# Redesigning a minibinder against a RidA family protein

The target was a RidA family protein: MERKPILDAKTIGPYSPAQKVGNFLFVSGQIGLNPTTGVLENKDIETETKQTLVNLLAILNSAGYDSGDVISTTVYLKDIGDFAAMNAVYASFFQQGNYPTRATVQVAALPKDARVEISAIAYRQHKR

The starting binder was: RRRYERELRELERLIRKSKKDPAADLRYLKEVAKILGAEGTEESDERAASFLRFVKRIYYGVD

Modelled complex:
């Protein structure tokens, strides 16, 4: 059985970056942490969202998935007032006409005082 | 050479041309691309290249 490496083998917590179940991939919520420096890229919500999506894509790709395979996301915002700016960046992550389902909610707090966290479920249909 | 290496060179040129501070850590992006392409298959190369095209799109607006 071929196992694809999980990009972040140096996870910081008691959780997997992703779990594959059949054709589904469940991706842990990502924040805008720069994995090299360990620091949030938090100059503004746009920069933080970009880093969050890059981190998400890195995990997807390491498991053999891409953004087109994402069928569902959940977006957690510290401040719902950031929705429009987050959404503009988020839209660029996907192809128009192939957006996943989504929930966006405001939360009381996120790890490391992040402004945004995004989790995803992906599905890749394999040839039979 | 590999497709992702061409995409990486183009990304490096965009960073230089823009004269902006890059928002993403180029060291991290290079490491991700290398890991994604490590198997040396056409599929793994395309995944690494696709990752870099996304980075170019989200940071620099190019496809």
């Amino acid at each position: 059985m071929e196992r694809k490496p999980i990009l972040d083998a140096k996870t910081i917590g008691p959780y997997s970056p992703a779990q594959k179940v059949g054709n589904f991939l469940f991706v842990s919520g990502q924040i805008g942490l720069n994995p090299t420096t360990g620091v949030l890229e938090n100059k503004d919500i746009e920069t933080e969202t970009k880093q969050t999506l890059v981190n998400l894509l890195a995990i997807l790709n390491s498991a053999g998935y891409d953004s087109g395979d994402v069928i569902s996301t959940t977006v957690y915002l510290k401040d719902i007032g950031d929705f429009a700016a987050m959404n503009a960046v988020y839209a660029s992550f996907f192809q128009q006409g192939n957006y996943p389902t989504r929930a966006t909610v405001q939360v009381a707090a996120l790890p490391k005082d992040a402004r945004v966290e995004i989790s995803a479920i992906a599905y890749r249909q394999h040839k039979r | 050479r590999r497709r992702y290496e061409r995409e990486l060179r183009e990304l490096e040129r965009l960073i230089r041309k823009s004269k902006k501070d890059p928002a993403a850590d180029l060291r991290y992006l290079k490491e991700v691309a290398k890991i994604l392409g490590a198997e040396g298959t056409e599929e793994s190369d395309e995944r690494a290249a696709s990752f870099l095209r996304f980075v170019k799109r989200i940071y620099y607006g190019v496809d």

All structures and binding effects described here came from computation rather than measurement.

## 1. F54T

The binder's Phe54, in helix 3, lay against target residues Leu53, Val54, Leu57 and Phe93. With F54T, the binder was predicted to far outperform the starting design, and it became the baseline for further substitutions.

Threonine kept only the contact with target Leu57. Nearby, binder Ile58 reached target Phe93 but lost its backbone hydrogen bond to target Lys50. The ring may have been too bulky for the helix to settle well.

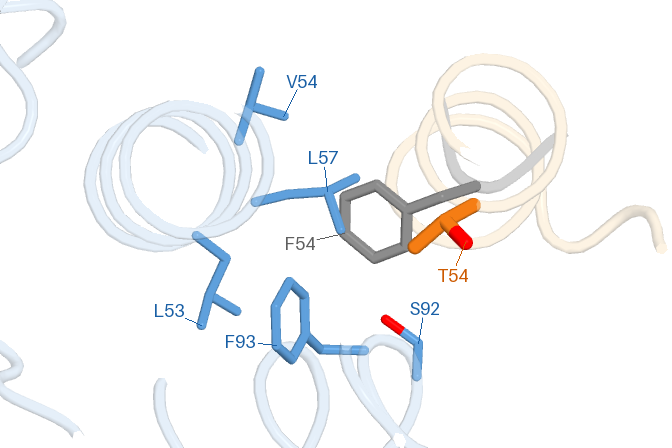
F54T beside target Leu53, Val54, Leu57, Ser92 and Phe93, with the old side chain gray, the new one orange and target residues blue. Here and below, any dashes link polar atoms that lie close in one sampled model; some don't hold up in repeat predictions, and the text doesn't count them.

## 2. Y28Q+R57M+Y59L

Binder Tyr28, in helix 2, touched target Pro35 and hydrogen-bonded to Asn55. In helix 3, Arg57 bonded to the backbone of target Ser92 and Phe93, while Tyr59 met target Lys50 and Val54. Modelling suggested far poorer binding, so the baseline stood.

No reliable bound arrangement emerged. Removing two rings and arginine's hydrogen-bond donors together probably cost too many anchors.

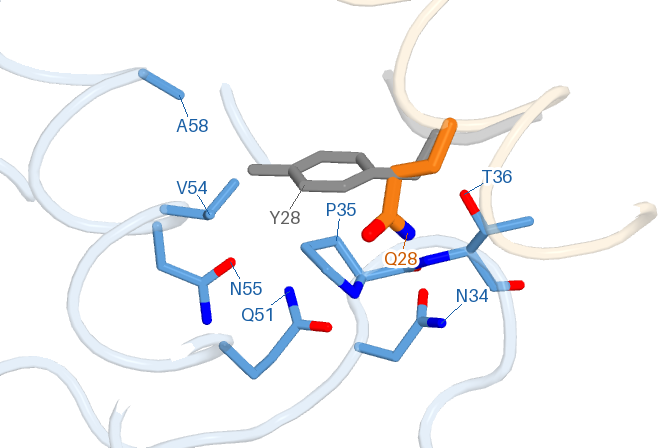
Y28Q overlaid on the earlier pose, near target Pro35 and Asn55.

## 3. D25Y+R57H+I58Q

The binder's loop residue Asp25 hydrogen-bonded to target Asn34, Arg57 held the target backbone, and Ile58 rested on target Lys50 and Phe93. The variant was expected to lose much of its affinity and was dropped.

Its position on the target was uncertain. A polar glutamine may suit the Phe93 ring poorly, but any of the three substitutions could have been responsible.

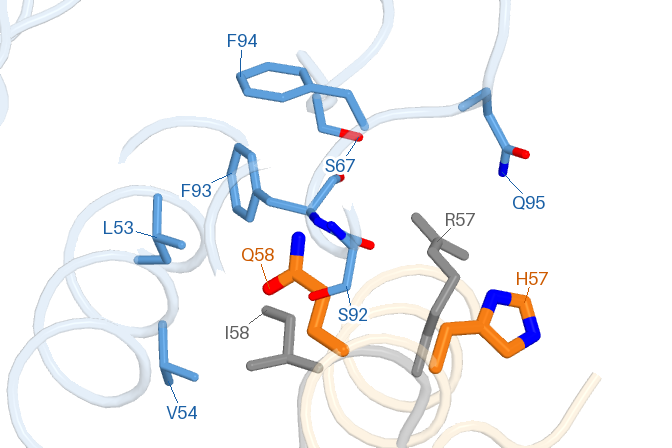
I58Q and R57H superimposed on the earlier pose, near target Ser92 and Phe93.

## 4. I15N+A24P+I35V

Binder Ile15 in helix 1, Ala24 in a loop and Ile35 in helix 2 had no lasting contact with the target. All told, the variant bound more strongly in the predictions and became the baseline.

The new residues also stayed clear of the target, whose Val54 gained binder Tyr28 as a partner and lost Tyr59. Proline might have stiffened the loop, but the contacts did not explain the gain.

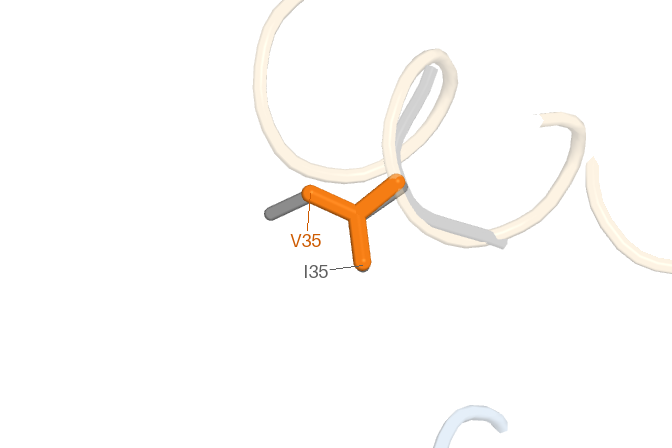
I35V, with no target residue close enough to draw.

## 5. F51H+I58T

In helix 3, binder Phe51 covered target Val54, Leu57, Ala58 and Asn61, and Ile58 met target Lys50 and Phe93. This design was predicted to fall far short of the baseline and was rejected.

His51 hydrogen-bonded to target Asn61 but left Val54, while Thr58 kept isoleucine's partners. Binder Tyr28 lost target Val54 and Asn55, and binder Val32 lost target Ala58. One new hydrogen bond apparently could not offset more polar side chains on a largely hydrophobic surface.

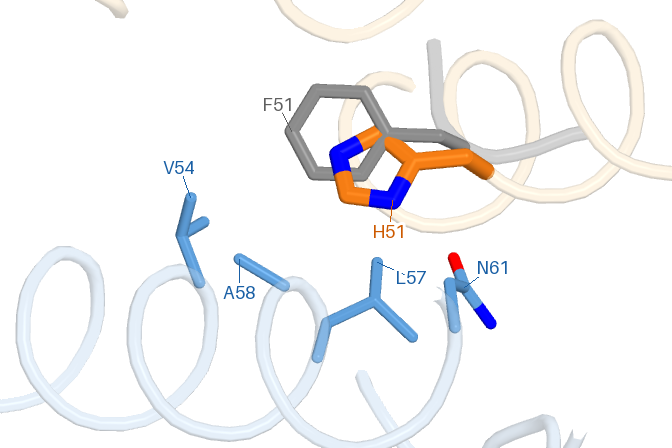
F51H beside target Val54, Leu57, Ala58 and Asn61.

## 6. A38E+T41D

Binder Ala38 and Thr41 sat in a loop without steady target contacts. The calculations suggested essentially unchanged binding, and the substitutions were not kept.

Neither acid engaged the target, although binder Arg47 now touched target Asn61. The added charges probably faced solvent.

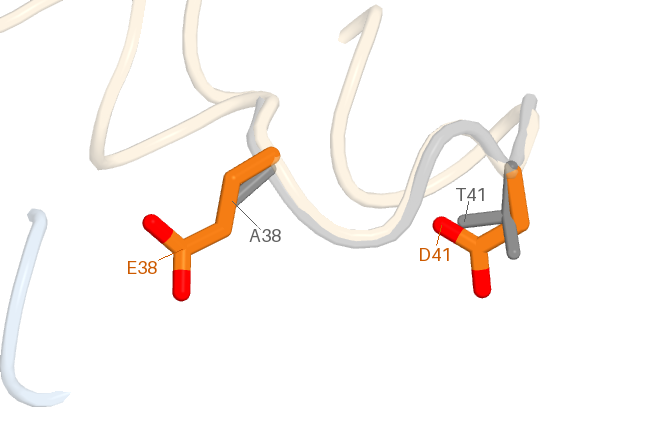
A38E and T41D, with no target residue within drawing range.

## 7. R57K

Binder Arg57 donated hydrogen bonds to the backbone of target Ser92 and Phe93. The R57K variant was expected to keep roughly the baseline's affinity, and arginine stayed.

Lysine bonded to and lay against target Ser92, giving up the bond to Phe93, and binder Arg47 again reached target Asn61. Another long, positively charged donor seemed sufficient here.

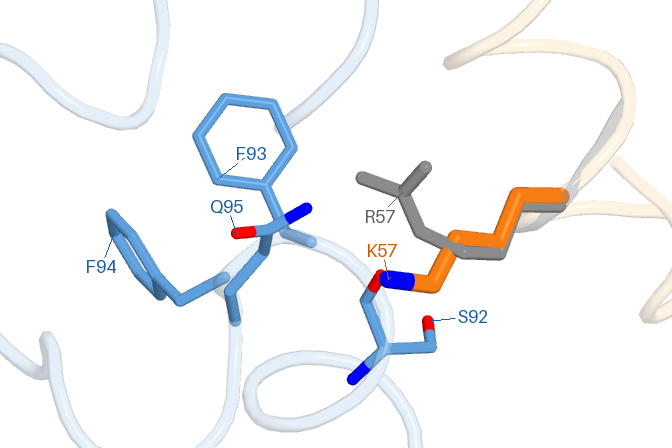
R57K near target Ser92, Phe93, Phe94 and Gln95.

## 8. L36A+I58E+Y59L

Binder Leu36, in helix 2, contacted target Asn61 and Ser62. Ile58 and Tyr59 both leaned on target Lys50, with Ile58 also touching Phe93. Overall, modelled binding was much weaker, and the design was discarded.

The binder could not be placed with confidence. Two side chains had shrunk and a charge had replaced a hydrophobic one, plausibly loosening both helices' hold.

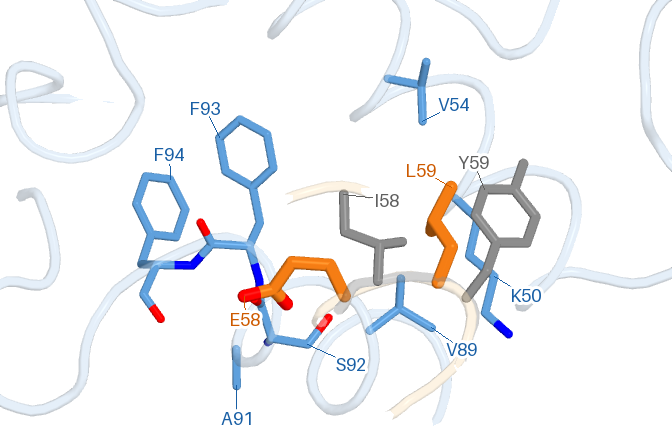
I58E and Y59L laid over the earlier pose, near target Lys50, Val54 and Phe93.

## 9. L29I+R57I+Y59F

Binder Leu29, in helix 2, grazed target Val54, Arg57 bonded to the target backbone, and Tyr59 touched target Lys50. This binder was predicted to underperform the baseline, which remained in place.

Ile29 still only grazed target Val54, which gained binder Phe59 but lost binder Val55. Ile57 scarcely reached target Ser92. Its side chain cannot donate hydrogen bonds, a likely contributor to the decline.

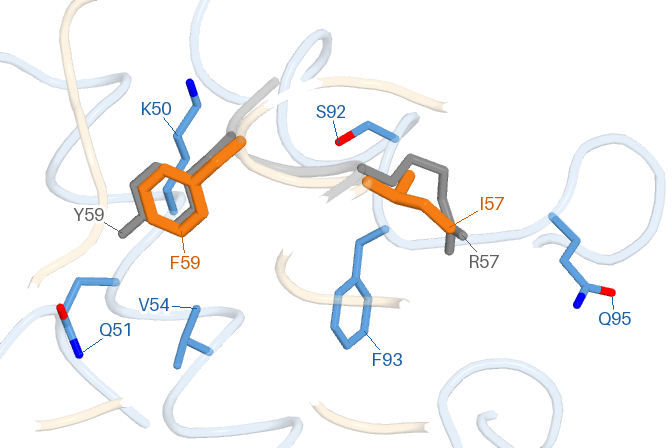
Y59F and R57I near target Lys50, Val54, Ser92 and Phe93.

## 10. P22Q+A33L

The binder's loop residue Pro22 rested on target Thr47, while Ala33 in helix 2 had no regular target partner. Modelling pointed to better binding, and both substitutions joined the baseline.

Gln22 only brushed target Lys43, Asp44 and Thr47, and Leu33 made no steady contact. However, binder Asp21 now lay against target Lys43, and binder Thr54 against target Phe93. The benefit was perhaps indirect, through a reshaped loop or better packing within the binder.

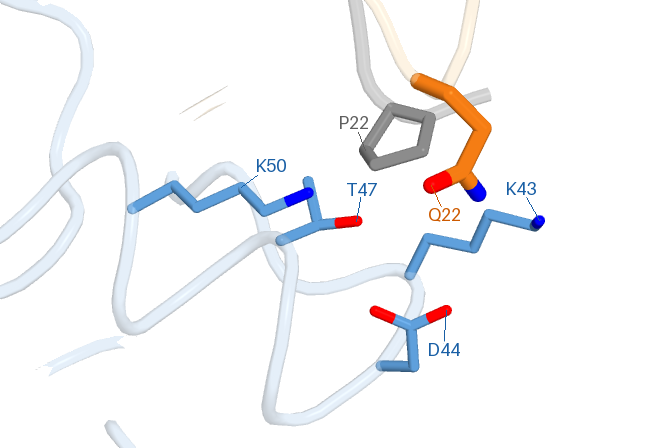
P22Q near target Lys43, Asp44, Thr47 and Lys50.

## 11. R57E+I58G

Binder Arg57 and Ile58 together engaged target Lys50, Ser92 and Phe93. The variant was expected to suffer a large loss of affinity and was set aside.

Both new residues made only glancing contacts, though binder Tyr59 reached target Val54 and Phe93. Glutamate cannot donate to backbone carbonyls, and glycine offers no side chain and destabilizes helices, so both probably hurt.

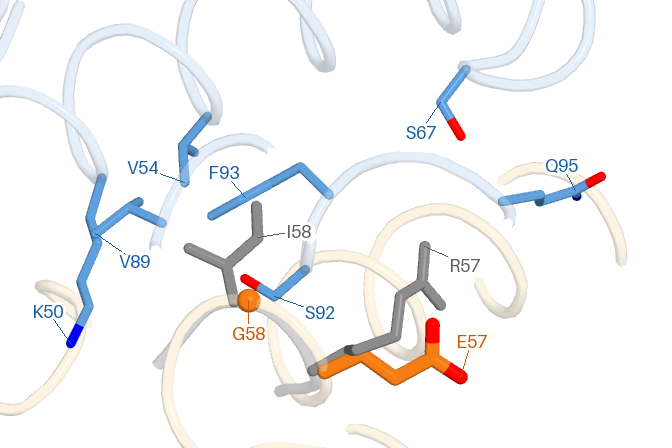
I58G and R57E near target Lys50, Ser92 and Phe93.

## 12. R27E+T54Q+Y59F

Binder Arg27, in helix 2, skimmed target Thr36 and Thr37. Thr54 touched target Leu57 and Phe93, and Tyr59 touched target Lys50. On balance, computed binding was weaker, so the baseline was retained.

Glu27 had no stable contact, and Phe59 added target Val54. Gln54 kept target Leu57 and hydrogen-bonded to Ser67, but both it and binder Arg57 lost target Phe93. Like the original phenylalanine, glutamine may have been too large here, although it was not tested alone.

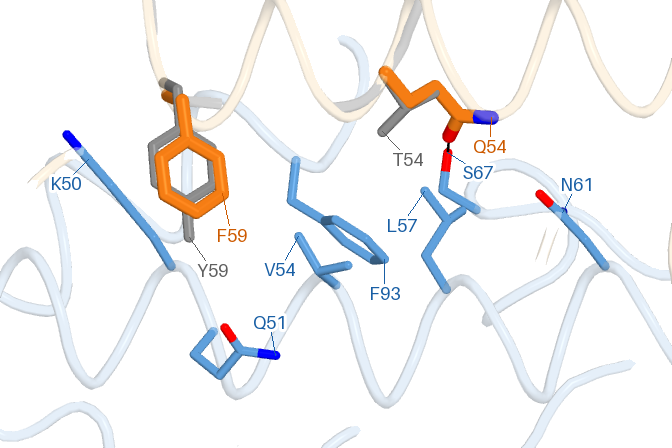
T54Q and Y59F near target Lys50, Val54, Leu57, Ser67 and Phe93.

## 13. D25N+I58V+Y59P

Binder Asp25 hydrogen-bonded to target Asn34 while sitting near the similarly charged Glu41. Ile58 and Tyr59 shared target Lys50, and Ile58 also met Phe93. The design was predicted to perform far below the baseline and went no further.

No dependable pose was found. Proline may have distorted the end of helix 3, masking any benefit from relieving the charge repulsion.

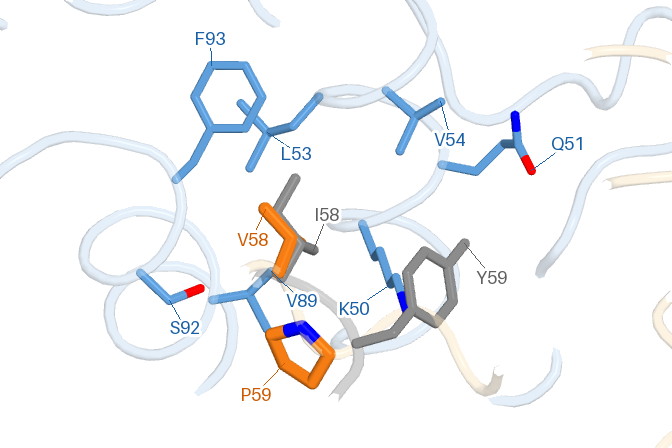
I58V and Y59P placed on the earlier pose, near target Lys50, Val54 and Phe93.

## 14. E31Q+V32I+F51R

In helix 2, binder Glu31 lightly touched target Thr36 and Val32 sat on target Ala58. Phe51 spanned target Val54, Leu57, Ala58 and Asn61. The calculations indicated much poorer binding, and nothing was carried forward.

The binder shifted, losing its contacts with target Asn34, Pro35 and Lys43 while forming others. Gln31 still grazed target Thr36, Ile32 moved to target Val54, and Arg51 held only target Asn61, with a hydrogen bond. As with histidine, a polar residue at 51 seemed ill suited to this hydrophobic patch.

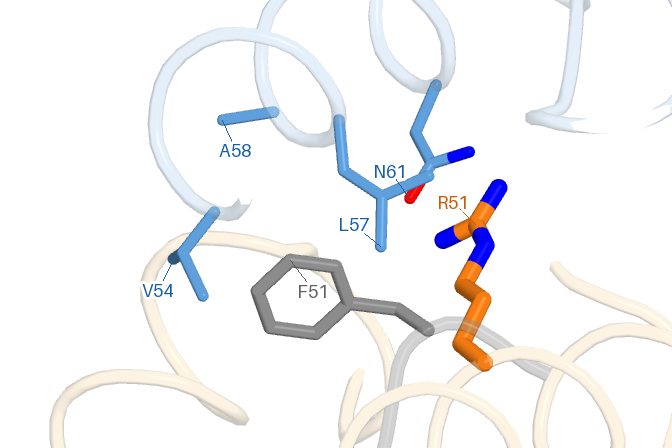
F51R beside target Val54, Leu57, Ala58 and Asn61.

## 15. D21P+D25S

In the binder's loop, Asp21 formed a salt bridge with target Lys43, and Asp25 hydrogen-bonded to target Asn34. The variant was expected to lose considerable affinity, so both aspartates stayed.

Pro21 and Ser25 hardly reached those partners. Losing both polar links probably left the loop untethered.

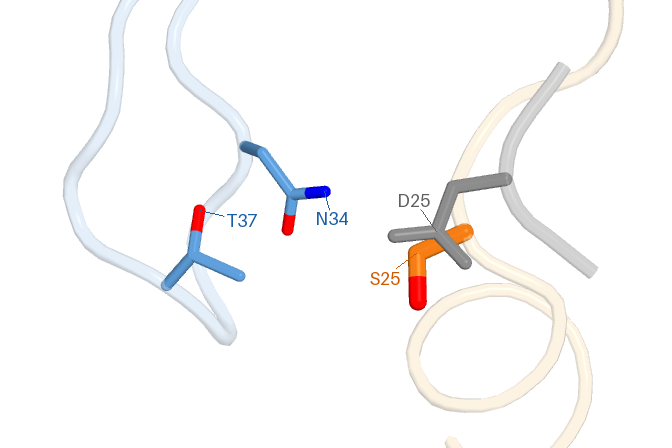
D25S near target Asn34 and Thr37.

## 16. Y28L

Binder Tyr28 lay on target Pro35 and hydrogen-bonded to Asn55. In the end, the Y28L variant bound more weakly in the model and was not adopted.

Leucine kept target Pro35 but could not bond to Asn55. Binder Phe51 and Val55 lost target Val54, which Tyr59 picked up, and binder Thr54 lost target Phe93. Tyrosine's ring and hydroxyl likely helped position the whole interface.

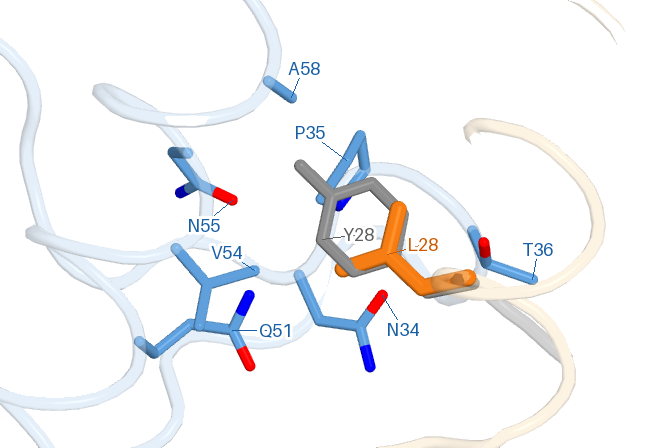
Y28L near target Pro35, Val54 and Asn55.

## 17. R47H+I58S

In helix 3, binder Arg47 just reached target Asn61, while Ile58 contacted target Lys50 and Phe93. This binder was predicted to trail the baseline by a wide margin and was rejected.

His47 remained peripheral. Ser58 hydrogen-bonded to target Ser92 and still touched Phe93 but left Lys50, and binder Arg57 lost its bond to target Phe93. Serine was probably too small and polar to replace isoleucine.

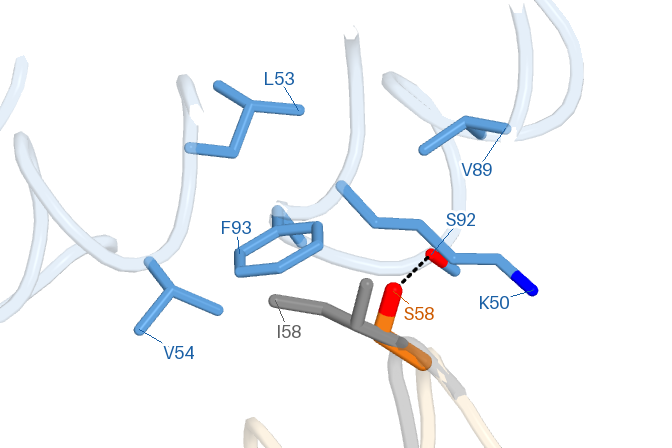
I58S near target Lys50, Ser92 and Phe93.

## 18. V32T+R57M

Binder Val32 rested on target Ala58, and Arg57 bonded to the backbone of target Ser92 and Phe93. Modelling suggested poorer binding, leaving the baseline unchanged.

Thr32 kept target Ala58, while Met57 lay against target Ser92 without hydrogen bonds. The missing bonds, or a hydroxyl in a nonpolar contact, could explain the loss.

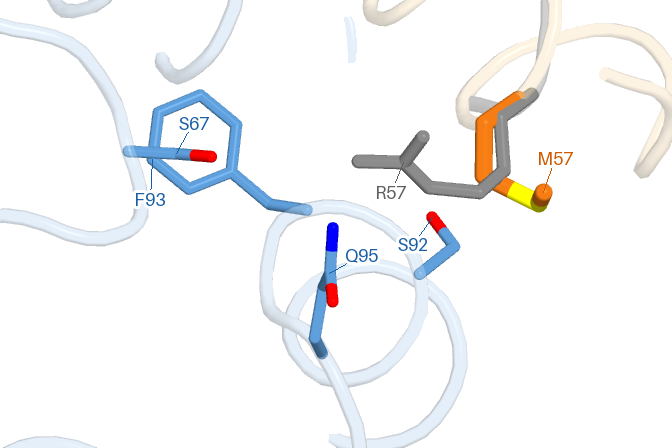
R57M near target Ser67, Ser92, Phe93 and Gln95.

## What the predictions favor

Design 10 was the best overall, carrying I15N+P22Q+A24P+A33L+I35V+F54T. It had a confidently modelled interface and was predicted to bind far better than the starting binder.

Its sequence was: RRRYERELRELERLNRKSKKDQAPDLRYLKEVLKVLGAEGTEESDERAASFLRTVKRIYYGVD

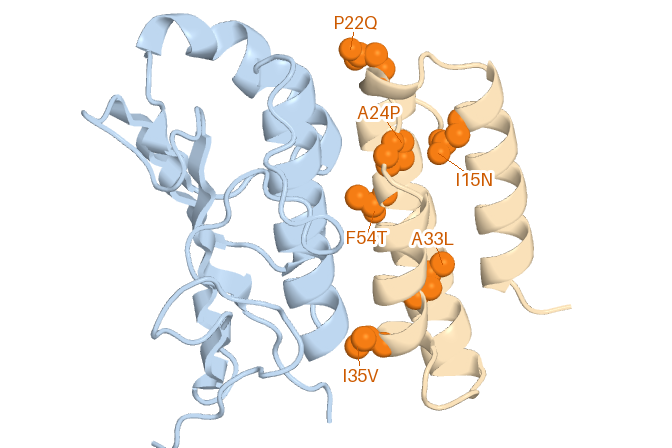
The final complex, with the target pale blue, the binder pale orange and side chains that differ from the start as orange spheres.

The predictions favored nonpolar binder residues along the target helix running from Lys50 to Ser62: Val32, Leu36, Phe51, Val55 and Ile58, with Tyr59 beside them. At binder position 54, compact threonine was much preferred to phenylalanine. Every design that replaced Phe51 or Ile58 fared far worse, though always with other substitutions present.

Around this core, they favored tyrosine at binder position 28 for target Pro35 and Asn55, and arginine or lysine at 57 for the target backbone around Ser92. Aspartates at binder positions 21 and 25 suited target Lys43 and Asn34. Substitutions with little direct contact could also help, for less clear reasons.

The predictions argued against trading hydrophobic packing for a lone hydrogen bond, removing the donor at binder position 57, and stripping the loop of its aspartates.